Side-chain substitutions in a minibinder for profilin

The starting design was an 82-residue minibinder modelled against the actin-binding protein profilin.

Target sequence: MSWDSYLDNLVAQADGHADRAAIIGLDGGASWTTAGHPNGIALQDGEGAKIAECFKRKDFSKFQASGVFLEGEKYQFLREEDGKLVMAKKKDKGSMTLQSSKTAIVIGHCPEGGQQGSLNKAVAVIAEYLESVNM

Starting binder: QEPPYDLTAEFLLDMAATAYRKYGISPERIEEALRAGGDPEGERAAEVVRRQGLPEIAADLAAIGDDPEARADYLRDRLRRV

Here is the predicted structure of the unmutated complex.
Amino acid sequence: MSWDSYLDNLVAQADGHADRAAIIGLDGGASWTTAGHPNGIALQDGEGAKIAECFKRKDFSKFQASGVFLEGEKYQFLREEDGKLVMAKKKDKGSMTLQSSKTAIVIGHCPEGGQQGSLNKAVAVIAEYLESVNM
Amino acid sequence: QEPPYDLTAEFLLDMAATAYRKYGISPERIEEALRAGGDPEGERAAEVVRRQGLPEIAADLAAIGDDPEARADYLRDRLRRV
């Protein structure tokens, strides 16, 4: 199974509360998934690298000061937990949850009107499993 | 940075058990998610969930605990049946 199948798995598990996802490498923020995949977040150049730098350093001050950028949109930072989880939202665009493992960051997007708590569960399933197998 | 390697049906089935037991995602939703990509490894894992029951598998894995080899042997045995 390719990493693209993980995006489809995440979206299906979230039961309508995730519309797209991504998996990026913690070192440098390169996407592990295919550009243009139907359930994929269309990261713009530099977005992955900025996200990865914050998680790698466990320093989320740039998110607090400037927001979290996804697909060219600025989402308002909500909170960070344990240096591994970030939540953000943007009125009329929805919310996002980012969770790191040892080598990757799993990103899910919840559409406007969806429940971020359900998104969080789907993101955690993947990120925590990668962590448990030392990835 | 490239991903380390493609995932197997063992991997997916172990992850499915966690989704059920820890996060309360229904077996039906998990089966659908495993099939969503159209991948043969996903289909194999989904068949184990459908035919053998995810609640029993999740309970068995919890009883095995943190023993990677015992968990892998258990999952491999379940997958032989599909």
């Amino acid at each position: 199974m390719s990493w693209d199948s993980y995006l489809d798995n995440l979206v299906a598990q979230a039961d309508g509360h995730a519309d797209r996802a991504a998996i990026i490498g913690l070192d440098g923020g390169a996407s592990w998934t295919t550009a243009g995949h139907p359930n994929g977040i269309a990261l713009q150049d530099g977005e992955g690298a900025k996200i990865a730098e914050c998680f790698k350093r466990k320093d989320f001050s740039k998110f607090q000061a400037s927001g979290v950028f996804l697909e060219g949109e600025k989402y308002q930072f909500l909170r960070e937990e344990d240096g591994k989880l970030v939540m953000a939202k943007k009125k009329d665009k929805g919310s996002m949850t980012l969770q790191s493992s040892k080598t990757a960051i799993v990103i899910g997007h919840c559409p406007e009107g969806g429940q971020q708590g359900s998104l969080n569960k789907a993101v955690a399933v993947i990120a925590e499993y990668l962590e448990s197998v030392n990835m | 940075q490239e991903p380390p390697y493609d995932l197997t049906a063992e991997f997916l089935l172990d992850m499915a058990a966690t989704a059920y037991r820890k996060y309360g995602i229904s077996p039906e939703r998990i089966e659908e998610a495993l099939r969503a990509g159209g991948d043969p490894e996903g289909e194999r894992a989904a068949e184990v969930v459908r035919r053998q029951g995810l609640p029993e598998i999740a309970a068995d894995l919890a009883a095995i605990g943190d023993d990677p080899e015992a968990r892998a042997d258990y999952l491999r045995d379940r997958l032989r049946r599909v």

The binder's opening loop lay against target M1, W3, Y6 and M135. Its first helix ran along the target helix bearing V125, E128 and Y129, while its second met target D8, N9, A12, Q13 and D15. All structures and effects described here came from computation, not from experiment.

Each step altered the working design, meaning the best so far, and its substitutions were carried forward only where stated. Residues belong to the binder unless marked as the target's.

1. Y5->W changed a loop residue with no steady contact, and R29->A removed a second-helix arginine that touched target Q13 and formed a salt bridge with target D15. The variant was dropped, being predicted to bind worse. It had no reliable pose. Losing the charge pair may have mattered, but the two substitutions were not separated.

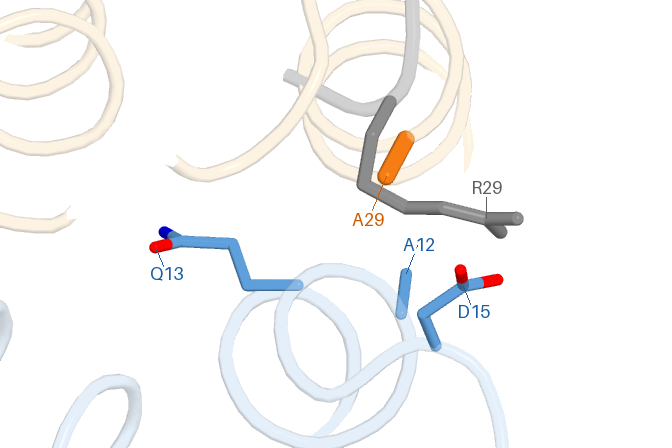
R29->A near target A12, Q13 and D15, with the old side chain gray, the new one orange and target residues blue. Only one of the repeated predictions is pictured each time, with dashes for its possible hydrogen bonds; a bond that most other predictions lack is treated as absent in the text.

2. P3->L replaced a loop proline resting on target W3, and A33->T enlarged a second-helix residue facing target N9, A12 and Q13. Predicted affinity turned out far lower, and the binder could not be placed with confidence. A branched threonine may have crowded the target helix, or the loop may have needed proline's stiffness.

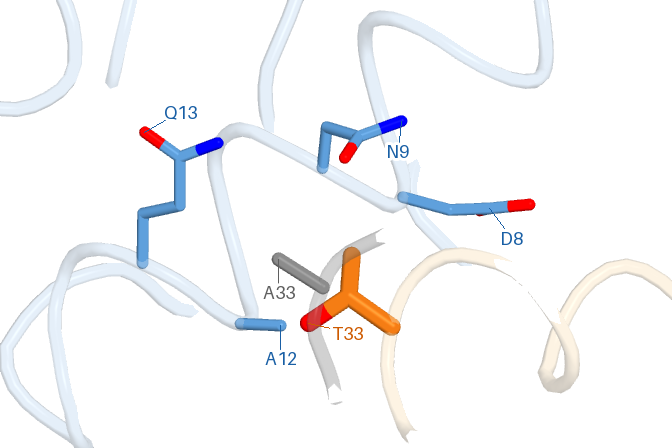
A33->T near target D8, N9, A12 and Q13.

3. P4->L altered the loop where it met target W3 and M135. Computed affinity worsened, and no dependable pose emerged. Proline restrains the backbone and sits well against aromatic rings, so leucine probably fitted the tryptophan less well.

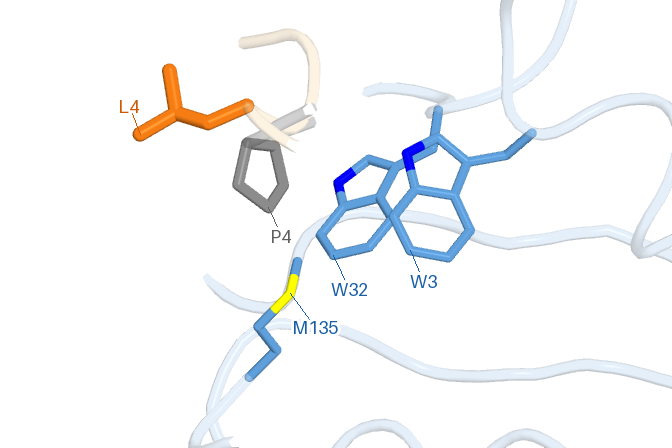
P4->L near target W3, W32 and M135.

4. P3->I changed the proline on target W3, while F11->Y added a hydroxyl to a first-helix ring touching target Y129 and V133. The variant showed poorer predicted binding. Without a trustworthy pose, the contacts could not explain the loss.

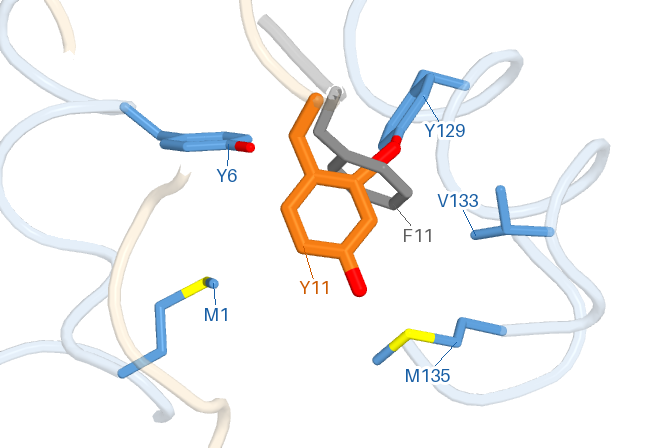
F11->Y near target M1, Y6, Y129, V133 and M135.

5. L12->Y and A19->V enlarged two first-helix residues, of which L12 had no steady contact and A19 lay against target V125. Predicted to bind far worse, the variant was discarded. Its placement was uncertain, though either larger side chain could have hindered a close approach.

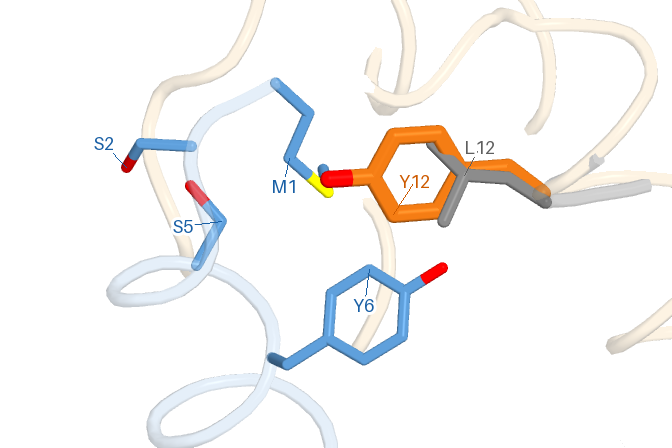
L12->Y, laid onto the earlier design's pose, near target M1, S2, S5 and Y6.

6. Y5->P replaced the loop tyrosine that lacked a steady partner, and A33->G removed the methyl group facing target N9, A12 and Q13. Predicted affinity came out far higher, and this became the working design. P5 grazed target W3, and G33 only brushed alanine's former partners. M15 reached target Y6, D39 gained hydrogen bonds to target S5 and the backbone of target S2, and R29 left target Q13. A stiffer loop, a less crowded helix face or both may have let the binder settle.

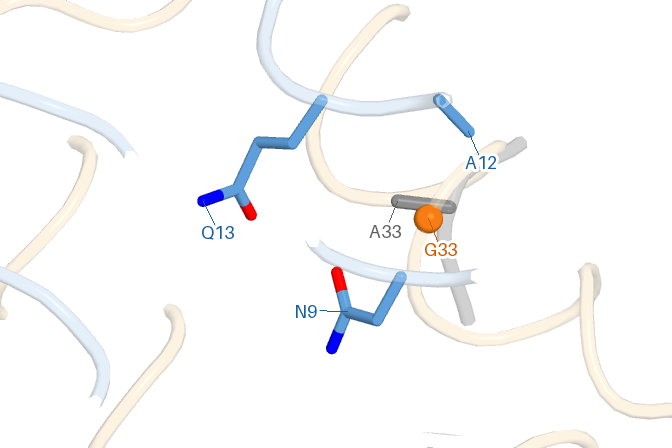
A33->G near target N9, A12 and Q13.

7. I25->D put a charge in the loop between the first two helices, where isoleucine lightly touched target Q13 and V125. Modelled affinity fell sharply, with no reliable pose. A carboxylate is costly to remove from water and probably suited this partly nonpolar spot poorly.

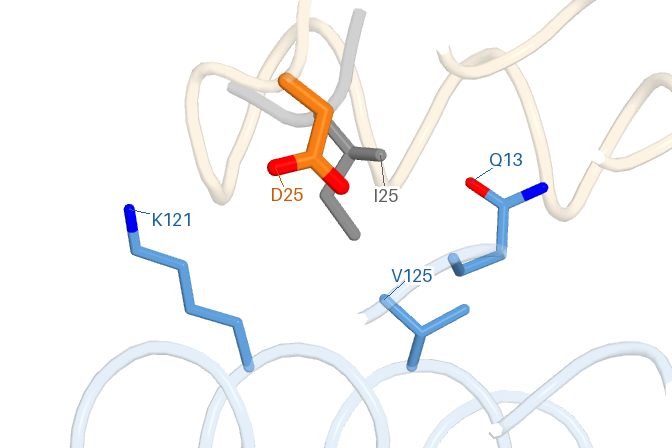
I25->D near target Q13, K121 and V125.

8. L12->V shortened a side chain that now rested on target M1 and Y6, and L34->Y enlarged a second-helix residue grazing target M1 and N9. The variant showed much poorer predicted binding. Y34 met both neighbours more fully, but V12 lost target Y6, M15 lost target V125 and A36 lost target D8. Losses in both helices suggested disturbed seating.

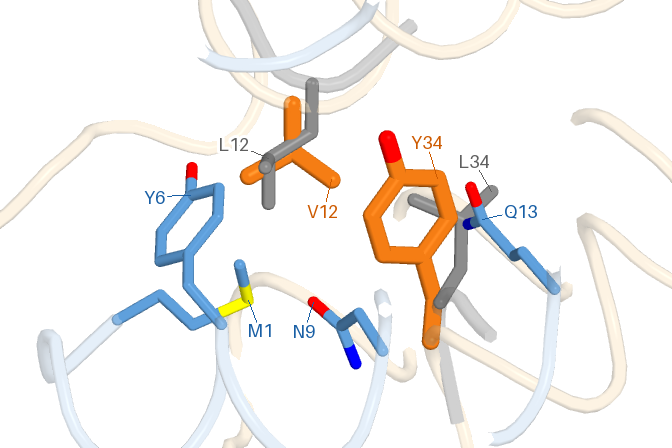
L34->Y and L12->V near target M1, Y6, N9 and Q13.

9. M15->F changed a first-helix residue lying among target Y6, V125, I126 and Y129. D39->S changed a loop residue that touched target M1 and hydrogen-bonded to target S2 and S5. The pair was rejected, with binding predicted to be far worse. F15 added target N9 and F11 gained neighbours, but S39 kept only the bond to target S5, and L7 lost its backbone hydrogen bond with target M1. Extra packing apparently could not offset the disturbance at the target's N-terminus.

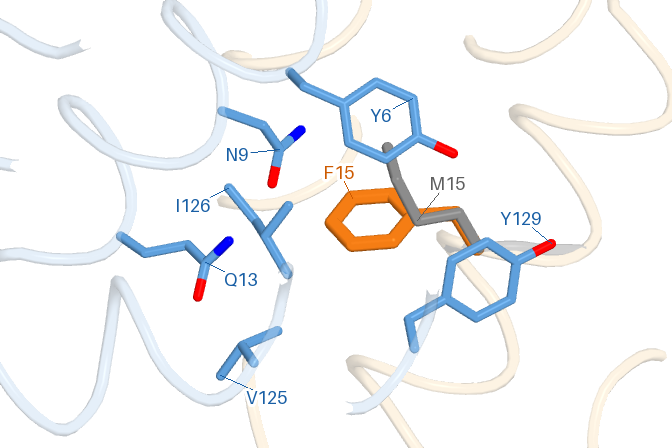
M15->F, with the old binder laid onto the new pose, near target Y6, N9, Q13, V125, I126 and Y129.

10. Q1->S shortened the first residue, which skimmed the surface around target D27 and W32, and D39->F replaced the aspartate at target M1, S2 and S5. Computed affinity proved far lower. S1 only grazed target W32, and F39 touched target M1 without aspartate's hydrogen bonds. L7 again lost its backbone bond with target M1, which may have contributed.

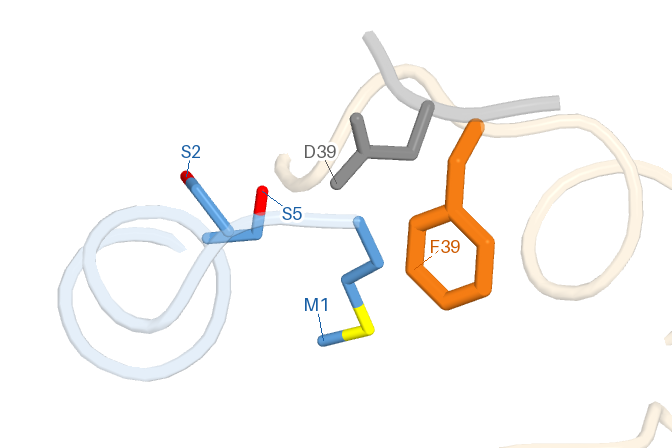
D39->F near target M1, S2 and S5.

11. Y23->Q removed a first-helix ring that covered target K121, A124 and V125 and hydrogen-bonded to target E128. D39->T changed the partner of target M1, S2 and S5. Predicted affinity worsened greatly, and the pose was unresolved. Loss of either the broad ring or the carboxylate could have been responsible.

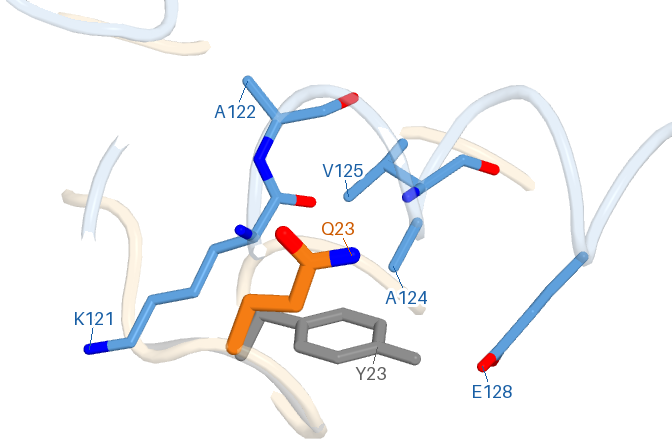
Y23->Q, laid onto the earlier design's pose, near target K121, A122, A124, V125 and E128.

12. M15->L, made alone, changed the residue among target Y6, V125, I126 and Y129. The variant showed better predicted binding and became the working design. Leucine kept those neighbours, while F11 gained target I126 and L130, and L7 settled against target M1. Improved nonpolar packing seemingly outweighed the loss of D39's hydrogen bonds to target S2 and S5.

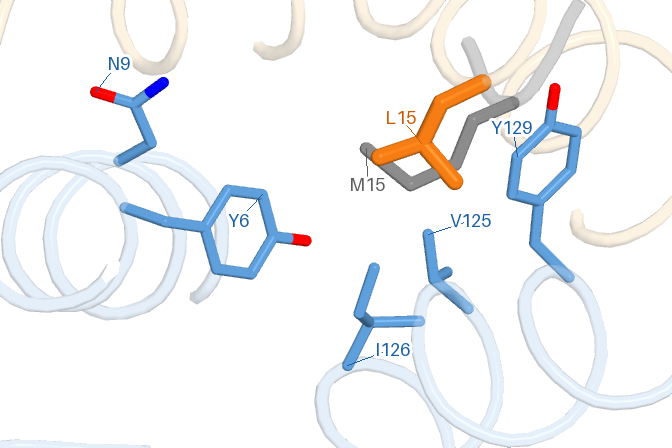
M15->L near target Y6, N9, V125, I126 and Y129.

13. L15->F put a ring into that same patch, and G33->A restored a methyl where glycine skimmed target N9, A12 and Q13. The variant was dropped, as it was expected to bind far worse. Both new residues pressed on target N9, while P3 lost target W32 and P4 lost target M135. Added bulk near that asparagine may have shifted the opening loop.

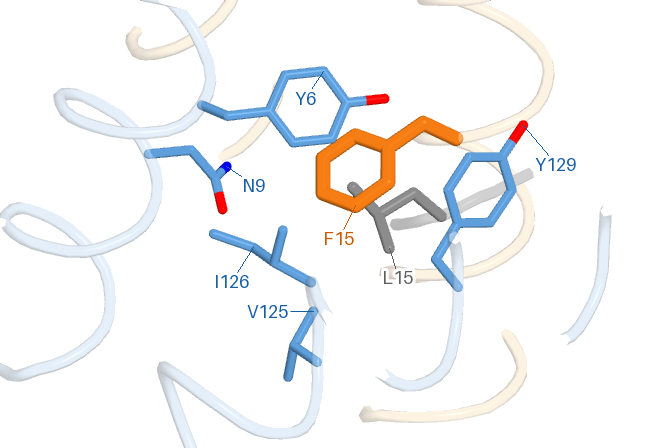
L15->F near target Y6, N9, V125, I126 and Y129.

14. F11->E replaced a ring touching target I126, Y129 and L130, and L15->M returned methionine to the patch around target Y6 and V125. Predicted affinity turned out higher, and both substitutions entered the working design. E11 lay against target Y129 and hydrogen-bonded to it, M15 kept leucine's neighbours, and the L34 backbone bonded to target N9. D14 lost its own bond to target Y129. Because methionine had trailed leucine in step 12, glutamate was the likelier source of the gain, although it was never tested alone.

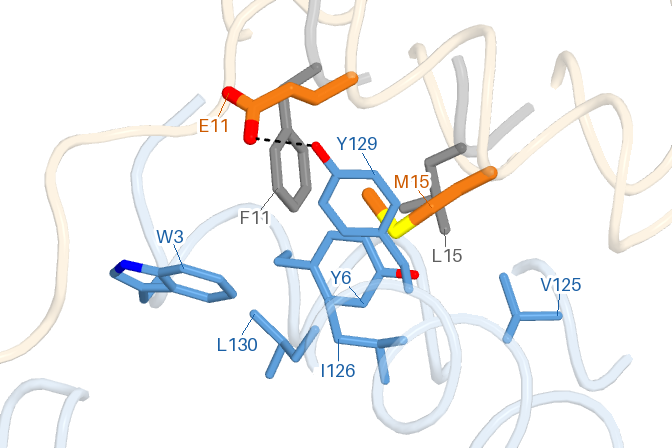
L15->M and F11->E near target W3, Y6, V125, I126, Y129 and L130.

15. I25->E changed the loop isoleucine, by now resting on target Q13. Computed affinity declined. E25 only brushed target K121, the pose shifted, and the opening loop lost contacts with target D27 and W32 and a hydrogen bond to target W3. Together with step 7, this suggested that an acid could not fill isoleucine's packing role.

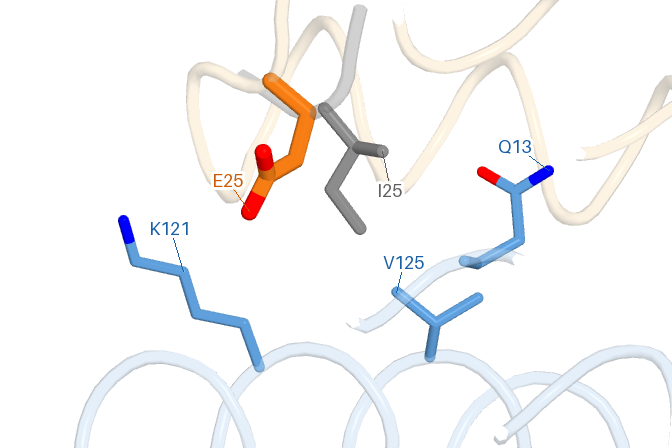
I25->E near target Q13, K121 and V125.

16. E11->L replaced the hydrogen-bond partner of target Y129, and G42->Y added a ring where the third helix grazed target M1. The variant showed much poorer modelled binding. L11 touched target Y129 without the bond, and Y42 met target M1 and S5, while L7 lost its backbone bond with target M1. Either the missing polar contact or crowding at the target's N-terminus could account for this.

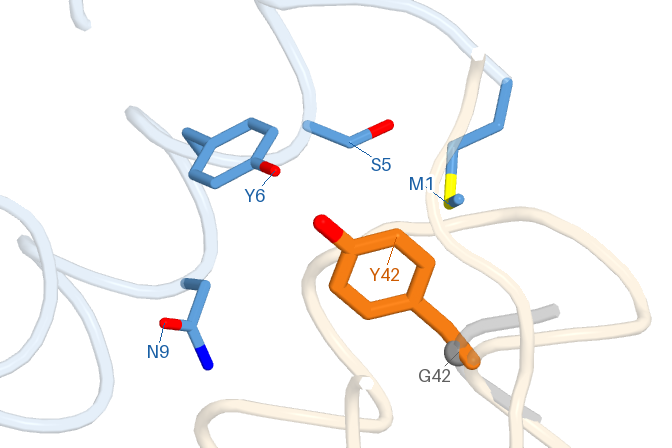
G42->Y near target M1, S5, Y6 and N9.

17. K22->R exchanged the first-helix lysine paired with target E128, and G33->A enlarged the glycine beside target N9, A12 and Q13. With far worse binding predicted, the variant was set aside. R22 kept the salt bridge, A33 pressed on glycine's neighbours and made a backbone hydrogen bond to target N9, and M15 lost target I126. The methyl may have acted as a wedge, consistent with steps 2, 6 and 13, though none isolated it.

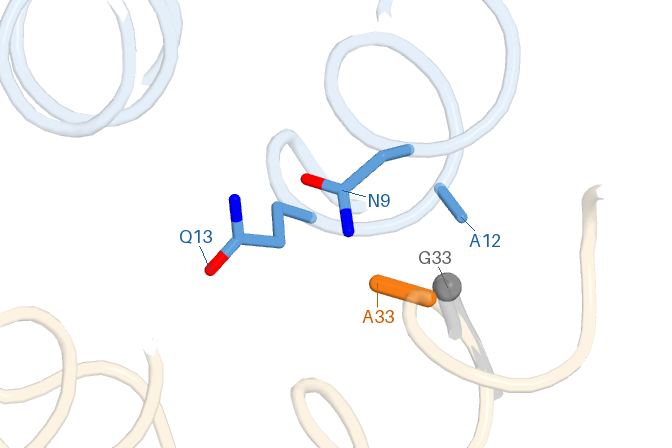
G33->A near target N9, A12 and Q13.

18. D14->G removed a first-helix side chain grazing target Y129, and M15->L revisited the patch of target Y6, V125, I126 and Y129. Predicted affinity was essentially unchanged, so the working design stood. G14 had no steady contact, and L15 did not reach target Y6. Leucine's earlier advantage may have depended on F11, or glycine may have offset it by loosening the helix.

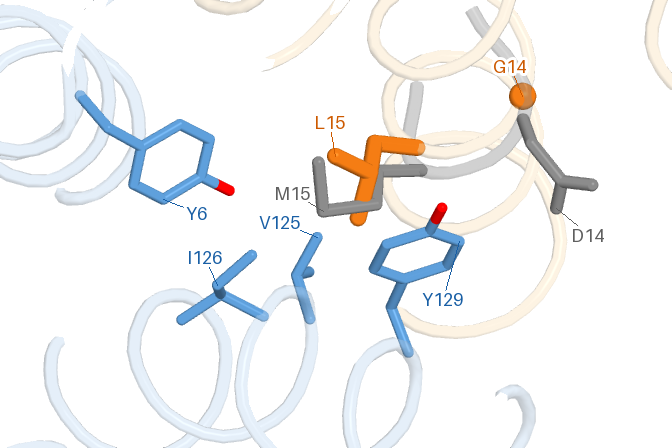
M15->L and D14->G near target Y6, V125, I126 and Y129.

19. K22->D reversed the charge paired with target E128. Computed affinity was roughly maintained, and the substitution was not adopted. D22 found no steady partner, and Y23 no longer lay against target E128. The salt bridge apparently contributed little, as is common for charge pairs exposed to water.

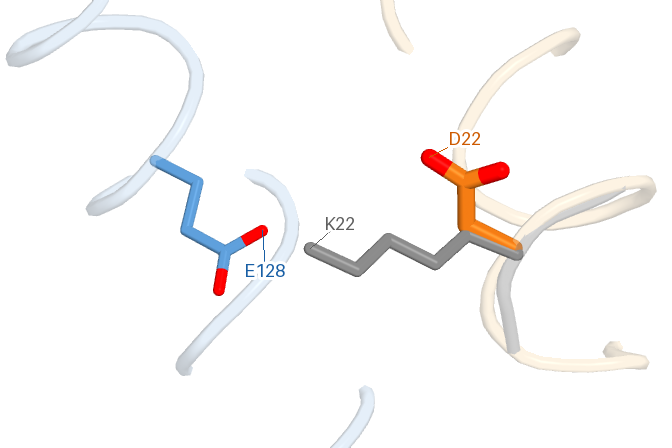
K22->D near target E128.

The best design was that of step 14, which differed from the start by Y5->P, F11->E and A33->G. It was predicted to bind far better than the start, and its interface was modelled with confidence.

Final binder: QEPPPDLTAEELLDMAATAYRKYGISPERIEEGLRAGGDPEGERAAEVVRRQGLPEIAADLAAIGDDPEARADYLRDRLRRV

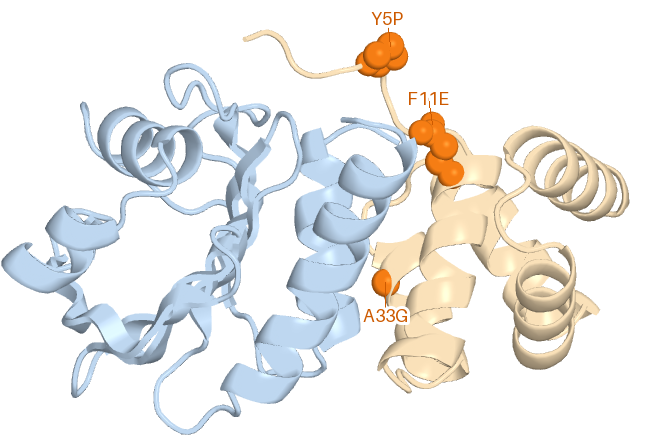
The final complex, with profilin pale blue, the binder pale orange and side chains that differ from the start as orange spheres.

The predictions favored a proline-rich opening loop, with P4 against target W3, W32 and M135, and the L7 backbone bonded to target M1. In the first helix they favored methionine or leucine at position 15, among target V125, I126 and Y129. Around it, the best design had L12 on target M1 and Y6, a small A19 and an aromatic Y23 over target V125, and E11 hydrogen-bonded to target Y129. Further along, they favored a nonpolar I25, glycine at 33, R29 paired with target D15, and D39 beside target M1. The charge at position 22 mattered little.

Single substitutions argued against leucine at 4 and acids at 25. Paired substitutions argued, less certainly, against phenylalanine at 15, a side chain at 33, tyrosine at 34 or 42, and replacing D39. Overall, the predictions favored a close fit along profilin's helices and an undisturbed hold on its N-terminus over added bulk.